A binder for this SCP2 domain-containing protein from Actinomycetota faces a mixed chemical problem. The site combines exposed hydrophobic side chains, acidic loops and lysines projecting from strands, so an antibody has to cover greasy surface while accommodating charges of both signs.

The candidates here are variants of an antibody Fv, each made from and compared with the best design so far, the incumbent. All structures and binding outcomes are computed, and none has been measured.

Target sequence: MNKEIFNYLETVTQSLNINNKDNLNKIYLQIISDEDITTINLGNSNIGFENEVDYLIIKMDESTFFNLKDNKKHPEDLMFDEKIKIKGNLDLLK

Starting Fv: VH: EVQLVQSGAEVKKPGSSVKVSCKASGGTFNKHPYSWVRQAPGQGLEWMGVIDLPKGTENYAQKFQGRVTITADESTSTAYMELSSLRSEDTAVYYCARMVDVGQAAISWGQGTLVTVSS VL: NFMLTQPHSVSESPGKTVTISCTRSSGSIGSGRVQWYQQRPGSAPTTVIYEGDDRRSGVPDRFSGSIDSSSNSASLTISGLKTEDEADYYCQSYDSSLKAVVFGGGTKLTVL

The two are predicted to dock like this:
Amino acid sequence: MNKEIFNYLETVTQSLNINNKDNLNKIYLQIISDEDITTINLGNSNIGFENEVDYLIIKMDESTFFNLKDNKKHPEDLMFDEKIKIKGNLDLLK
Amino acid sequence: EVQLVQSGAEVKKPGSSVKVSCKASGGTFNKHPYSWVRQAPGQGLEWMGVIDLPKGTENYAQKFQGRVTITADESTSTAYMELSSLRSEDTAVYYCARMVDVGQAAISWGQGTLVTVSS
Amino acid sequence: NFMLTQPHSVSESPGKTVTISCTRSSGSIGSGRVQWYQQRPGSAPTTVIYEGDDRRSGVPDRFSGSIDSSSNSASLTISGLKTEDEADYYCQSYDSSLKAVVFGGGTKLTVL
């Protein structure tokens, strides 16, 4: 996994329109590369997944992450193209 | 691309201990948990325990509590499992597995280490 | 504490479809909390499905996973069966109260 991802977590969080900052500790970004999967808590920027009942996982590959960071693609287009998958409690995005 | 390479097969006597190594190459060693899972001949997978490197904690299956110790050396990117007071029932293939997190999938598996316990 | 129950064996002909069940004995199976591993004879396990329905990189799309909350079970479905699919299959979940990984007993798939 490209370690530069950690430098841009806040930028990508804003690009994803995550407005409720109180829920960030329950929202996870999962970055999928060739043979590796990394899950990052958006509330504390740490790698890991607390095994909780109430959570949301936003899944994407590294290229999709950087397209969001560079404002090259809209998140709605990436979801339509299945470049972003969301699993769990969608109400956490509200 | 993370590969897990385990130490070679061992033949042990009852009452002794074994320490199996699991060297990770590629990836970020200290950012993932490592589980140890064993498989007796003809049997299913049995979870033994995990070292959670991000949190600095270990958890063991109740069956192995007191006999198993899981450690890691970050300088060599190597996880270890030591099983003490060996019995013939401990004859199994021992696997290390790199986890996304303790509550998630294994993403890489070692090739396995056969430990044979016989008199 | 819970158990994951799988059928001991299943068999089906090449080209057909098989479904392997994984039923949790107590507590909710939870969406996205079940993994599936394939183990060919003499080999280490490999991850085929994670988080209920996501395929691992390199796994053919004829492998699929699903969760049925009403029966408290997960399923692995393999369509277009090939002889190379003959293997043992394990489901896996996590007991957060014990902080313990839980495996099902395994299912031997025979392709006749």

Antibody residues carry a VH or VL label, and numbering runs sequentially along each chain rather than following an antibody scheme.

## VL Gly30Ser

Does VL Gly30Ser outperform the starting design? No, its predicted binding is on par. The glycine, in CDR-L1, has no steady contact with the target, and serine only grazes target Val53. Elsewhere, VH Gln104 loses a hydrogen bond to target Thr39. A small polar group at this edge seems to add little, and the start remains the incumbent.

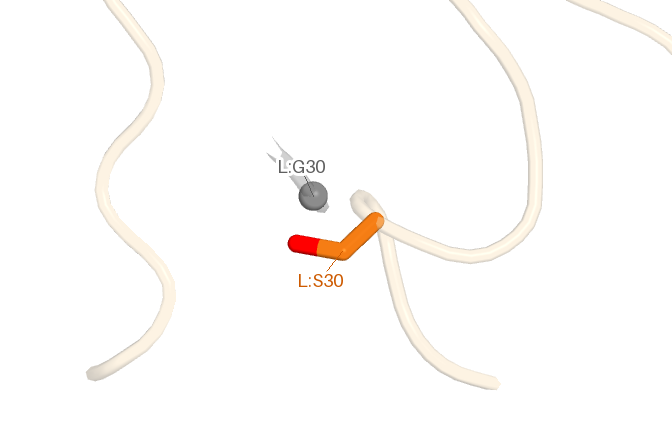
VL Gly30Ser, with the old side chain in gray and the new in orange; target residues are blue in close-ups, but none is near enough to appear here. The close-ups each come from a single predicted structure, whose polar contacts are dashed; only those that persist from model to model count as bonds in the text.

## VH His32Phe

How does VH His32Phe change affinity for the target? It probably lowers it, according to the prediction. This CDR-H1 histidine lightly touches target Asp36, Ile37 and Thr38. With phenylalanine, the model settles on no reliable pose, so there are no new contacts to interpret. A larger ring without hydrogen-bonding nitrogens may suit this partly polar stretch poorly. Histidine stays.

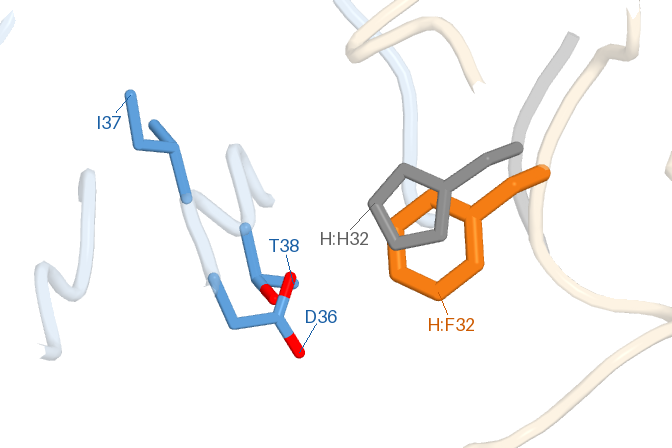
VH His32Phe beside target Asp36, Ile37 and Thr38.

## VH Lys31Thr

Is VH Lys31Thr a favourable change for binding? Yes, it is predicted to be. Both side chains rest against target Ile47 from CDR-H1, but threonine is short, branched and uncharged, plausibly a better neighbour for a hydrocarbon. Next door, VH His32 gains a hydrogen bond to the backbone of target Ile37, while VH Gln104 loses its bond to target Thr39. The benefit may therefore come partly from how the loop sits. This candidate becomes the incumbent.

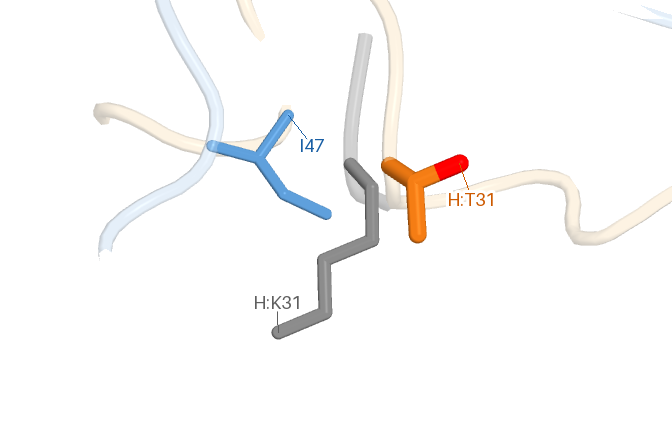
VH Lys31Thr beside target Ile47.

## VL Ser28Asp

Does the VL Ser28Asp candidate beat the incumbent? No, the two are expected to bind about equally. Neither residue makes steady contact with the target from this CDR-L1 position. Elsewhere, VL Ser57 gains a hydrogen bond to target Asp34, VL Arg33 stops packing against target Glu52, and VL Tyr50 loses a hydrogen bond to target Lys59. The added charge appears too remote to matter much, and it is not carried forward.

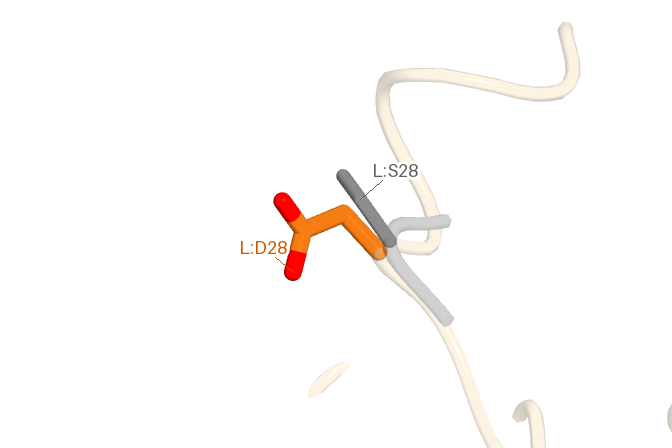
VL Ser28Asp, with no target residue close enough to draw.

## VL Arg56Met

What does VL Arg56Met do to affinity? It likely raises it, as modelled. Arginine at this CDR-L2 position only brushes target Asp34 and Ile37, whereas methionine packs against Ile37. VH Val2 also gains contact with target Asp36. A flexible, nonpolar side chain seems more useful beside the isoleucine than a charged one that forms no salt bridge. The mutation joins VH Lys31Thr in the incumbent.

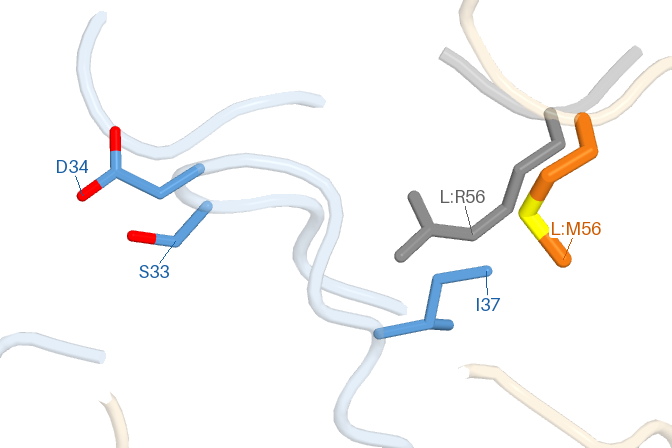
VL Arg56Met with target Ser33, Asp34 and Ile37.

## VH Gln104Glu

Would VH Gln104Glu help binding? Yes, the computed effect is favourable. This CDR-H3 mutation exchanges an amide for a carboxylate of nearly the same shape, and both residues lie against target Phe49. The contacts do not explain the gain, though longer-range electrostatics could contribute. Glutamate is carried forward.

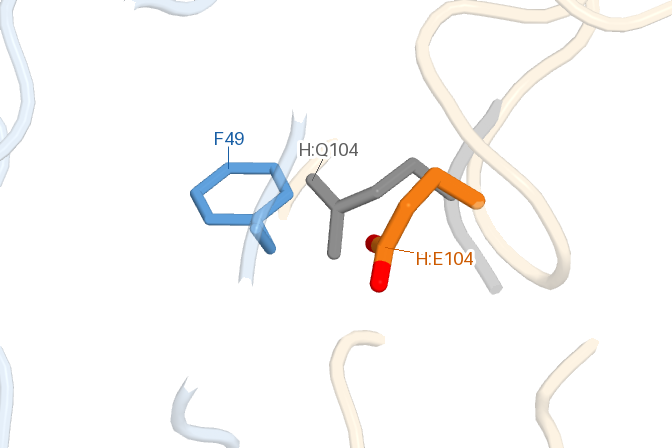
VH Gln104Glu beside target Phe49.

## VH Lys55Tyr

Is it fair to say that VH Lys55Tyr outperforms the incumbent? No, it is predicted to underperform. In the incumbent, this CDR-H2 lysine just reaches target Ile47. Tyrosine forms a hydrogen bond to that residue's backbone, and the backbone of VH Glu1 gains one to target Asp34. These added bonds leave the decline unexplained. Lysine does pair with target Glu50 in the starting model, an option tyrosine lacks, and it keeps its place.

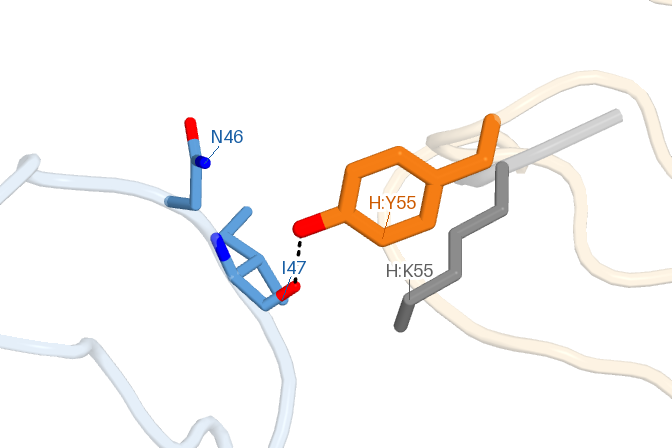
VH Lys55Tyr with target Asn46 and Ile47.

## VL Tyr50Phe

How does affinity respond to VL Tyr50Phe? It is expected to fall. This framework tyrosine packs against target Ile37 and hydrogen-bonds to target Lys59, and phenylalanine preserves only the packing. Contacts with the target's acidic loop also shift: VH Glu1 loses its backbone bond to Asp34 and its proximity to Glu35, while VL Ser57 trades packing on Glu35 for a hydrogen bond to Asp34.

The hydroxyl seems useful, but its bond to target Lys59 may not be the whole reason, since that bond also disappears in the neutral VL Ser28Asp candidate. Tyrosine is retained.

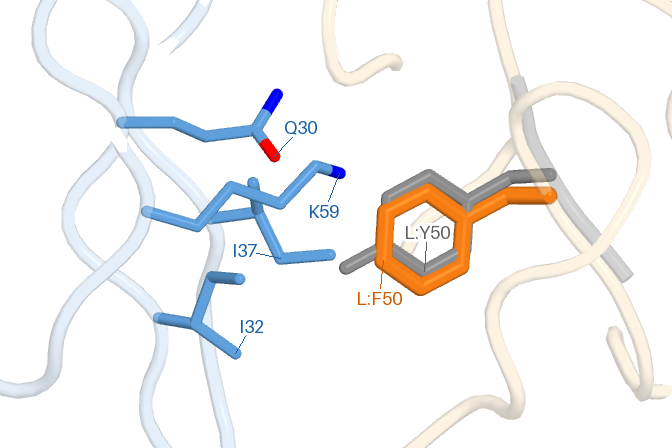
VL Tyr50Phe among target Gln30, Ile32, Ile37 and Lys59.

## VH Asp101Thr

Could VH Asp101Thr be a favourable change? No, the prediction is unfavourable. From CDR-H3, aspartate lies against target Gly48 and Phe49 and hydrogen-bonds to the Phe49 backbone. Threonine keeps only the Phe49 packing, and VH Glu104 loses its own contact with that residue. A salt bridge appears between VH Lys55 and target Glu50, apparently without making up the difference. Threonine's hydroxyl may be unable to reach where the carboxylate does, and the incumbent stands.

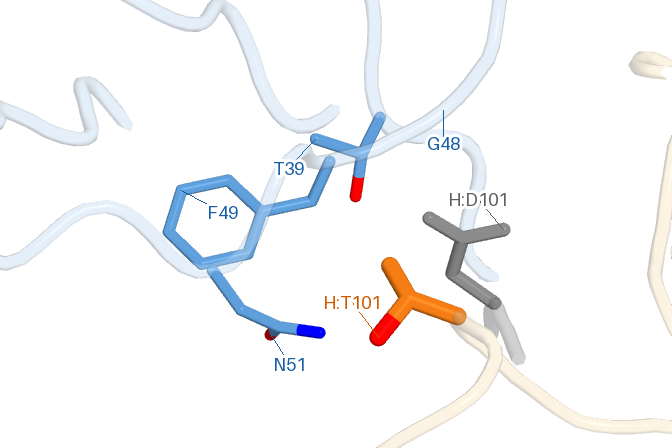
VH Asp101Thr with target Thr39, Gly48, Phe49 and Asn51.

## VH Arg98Asn

Does VH Arg98Asn improve on the incumbent? No, its modelled binding is far worse. Arginine at the base of CDR-H3 forms a salt bridge with target Asp36, while the shorter, neutral asparagine makes no lasting target contact.

The disturbance spreads. VH Glu1 and VH His32 lose their bonds to the target backbone, and VH Val2 leaves target Asp36. New contacts form, including a hydrogen bond from VH His32 to that aspartate, but they seem a poor substitute for a charge pair that helps position the target loop. Arginine stays.

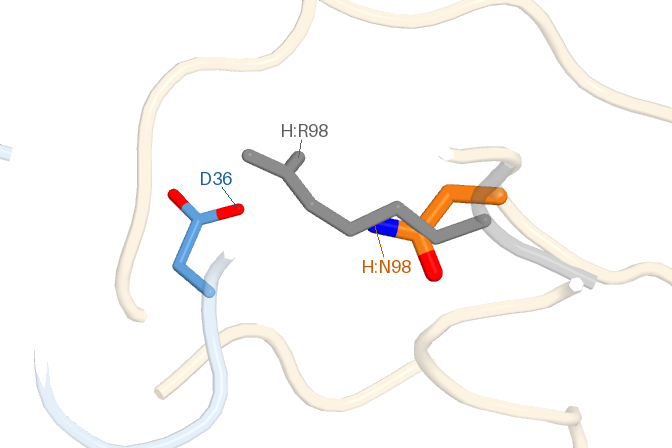
VH Arg98Asn beside target Asp36.

## VL Asp54Ala

Which way does VL Asp54Ala move affinity? Probably down, by the calculation. This CDR-L2 aspartate forms salt bridges with target Lys59, Lys85 and Lys87. Alanine merely skims Lys59, and neighbouring VL Asp53 loses its bridge to Lys85. A methyl group cannot balance clustered positive charges, which likely accounts for the loss. The incumbent keeps its aspartate.

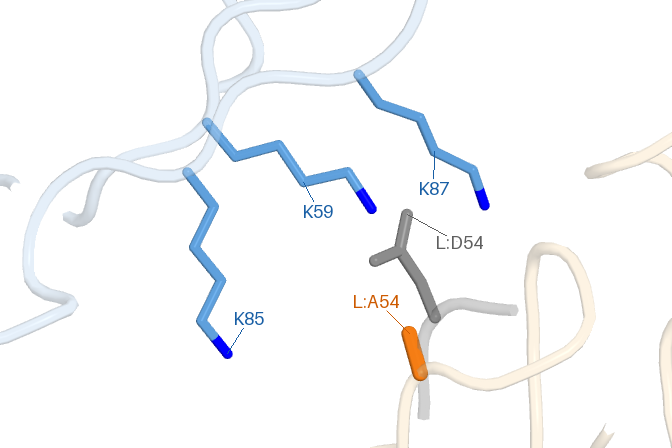
VL Asp54Ala with target Lys59, Lys85 and Lys87.

## VH Arg98Tyr

Is binding helped by VH Arg98Tyr? No, this CDR-H3 change is computed to be unfavourable. Tyrosine packs against target Asp36 and hydrogen-bonds to it, replacing arginine's salt bridge. VH Glu1 loses its backbone bond to target Asp34, and VH Val2 and VH His32 lose packing on target Asp36 and Thr38, respectively.

The setback is smaller than with asparagine, suggesting that reaching the aspartate is worth something and reaching it with a positive charge is worth more. The incumbent is unchanged.

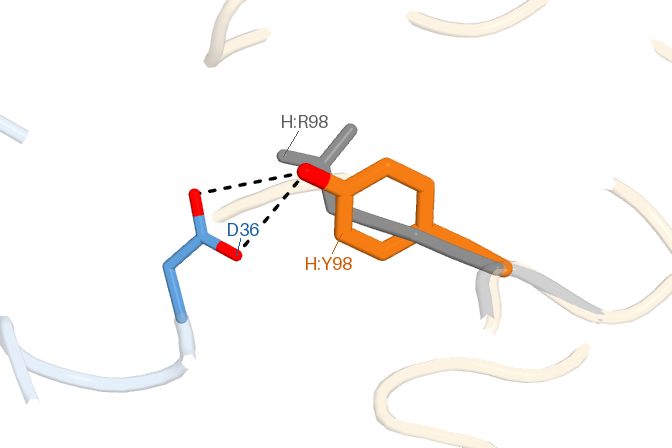
VH Arg98Tyr beside target Asp36.

## VH Ile107Phe

Does the VH Ile107Phe candidate outperform the incumbent? No, it is predicted to fall far behind. The CDR-H3 isoleucine sits against target Ile37, whereas phenylalanine lies against target Glu35 and Asp36. VH Glu1, VH Val2 and VH His32 all lose contacts along this stretch. The ring may be too bulky for the original space, exchanging a hydrophobic partner for acidic ones and unsettling its neighbours. Isoleucine remains.

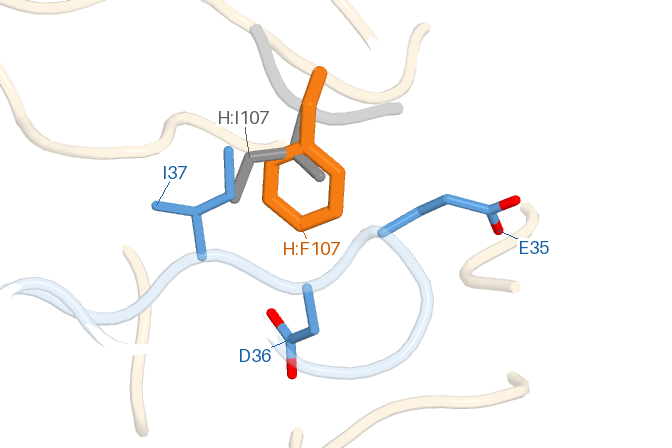
VH Ile107Phe with target Glu35, Asp36 and Ile37.

## VH Asp101Glu

How does VH Asp101Glu affect affinity? It is expected to lower it sharply. Glutamate preserves this CDR-H3 position's packing on target Gly48 and Phe49, along with the hydrogen bond to the Phe49 backbone. VL Asp54 even gains packing on target Lys85. Nothing in these contacts accounts for so large a drop, although fitting an extra methylene might strain the side chain or loop. Aspartate is kept.

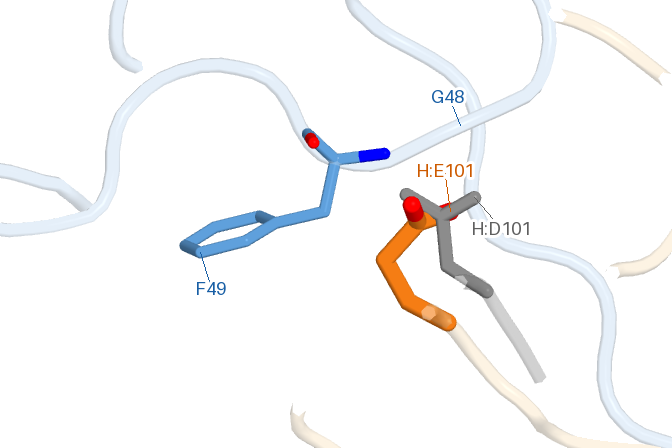
VH Asp101Glu with target Gly48 and Phe49.

## VL Arg33Asn

Would VL Arg33Asn be favourable for binding? Yes, the prediction favours it. Arginine in CDR-L1 rests against target Phe49, while asparagine makes only glancing contact with target Tyr55. Reduced contact does not itself explain an improvement. Perhaps confining a long, charged side chain and stripping away some of its water costs more than the packing returns. This candidate becomes the incumbent.

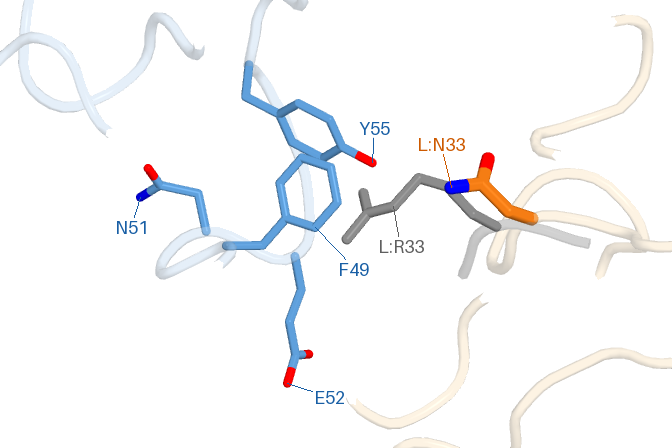
VL Arg33Asn among target Phe49, Asn51, Glu52 and Tyr55.

## What this target wants

The best design overall carries VH Lys31Thr, VH Gln104Glu, VL Arg33Asn and VL Arg56Met. Its predicted binding is far better than the start's, and its interface is modelled with confidence.

Final Fv: VH: EVQLVQSGAEVKKPGSSVKVSCKASGGTFNTHPYSWVRQAPGQGLEWMGVIDLPKGTENYAQKFQGRVTITADESTSTAYMELSSLRSEDTAVYYCARMVDVGEAAISWGQGTLVTVSS VL: NFMLTQPHSVSESPGKTVTISCTRSSGSIGSGNVQWYQQRPGSAPTTVIYEGDDRMSGVPDRFSGSIDSSSNSASLTISGLKTEDEADYYCQSYDSSLKAVVFGGGTKLTVL

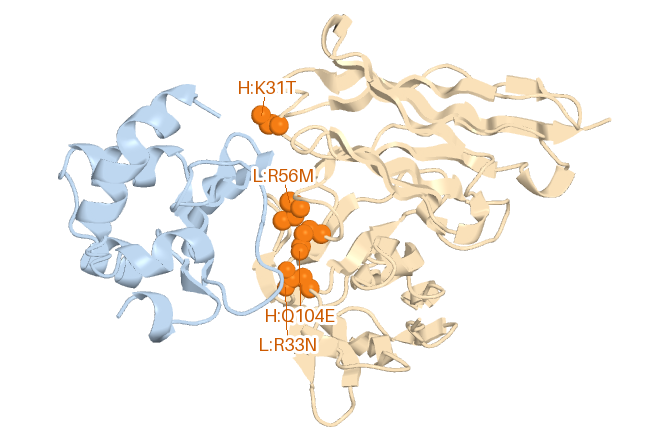
The final complex, with the target in pale blue, the binder in pale orange and side chains that differ from the start as orange spheres.

The predictions favour a fitted hydrophobic cover for target Ile37, supplied by VH Val100, VH Ile107, VL Tyr50 and VL Met56. Within it, they prefer isoleucine to an aromatic ring at VH 107, and tyrosine with its hydroxyl at VL 50.

Around that patch, they favour matched charges. VH Arg98 meets target Asp36, while VL Glu51, VL Asp53 and VL Asp54 face the cluster of target Lys59, Lys85 and Lys87. They also favour particular partners for the target backbone: VH His32 at Ile37, and VH Asp101 at Phe49, where neither threonine nor the longer glutamate substitutes. Threonine at VH 31, glutamate at VH 104 and asparagine at VL 33 are preferred too, though the reasons are less certain.

The modelled results argue against removing the salt bridges at VH 98 or VL 54, and against introducing phenylalanine at VH 32 or tyrosine at VH 55. They also caution against judging a mutation by contacts alone, since a candidate can keep or add them and still be predicted to bind less well.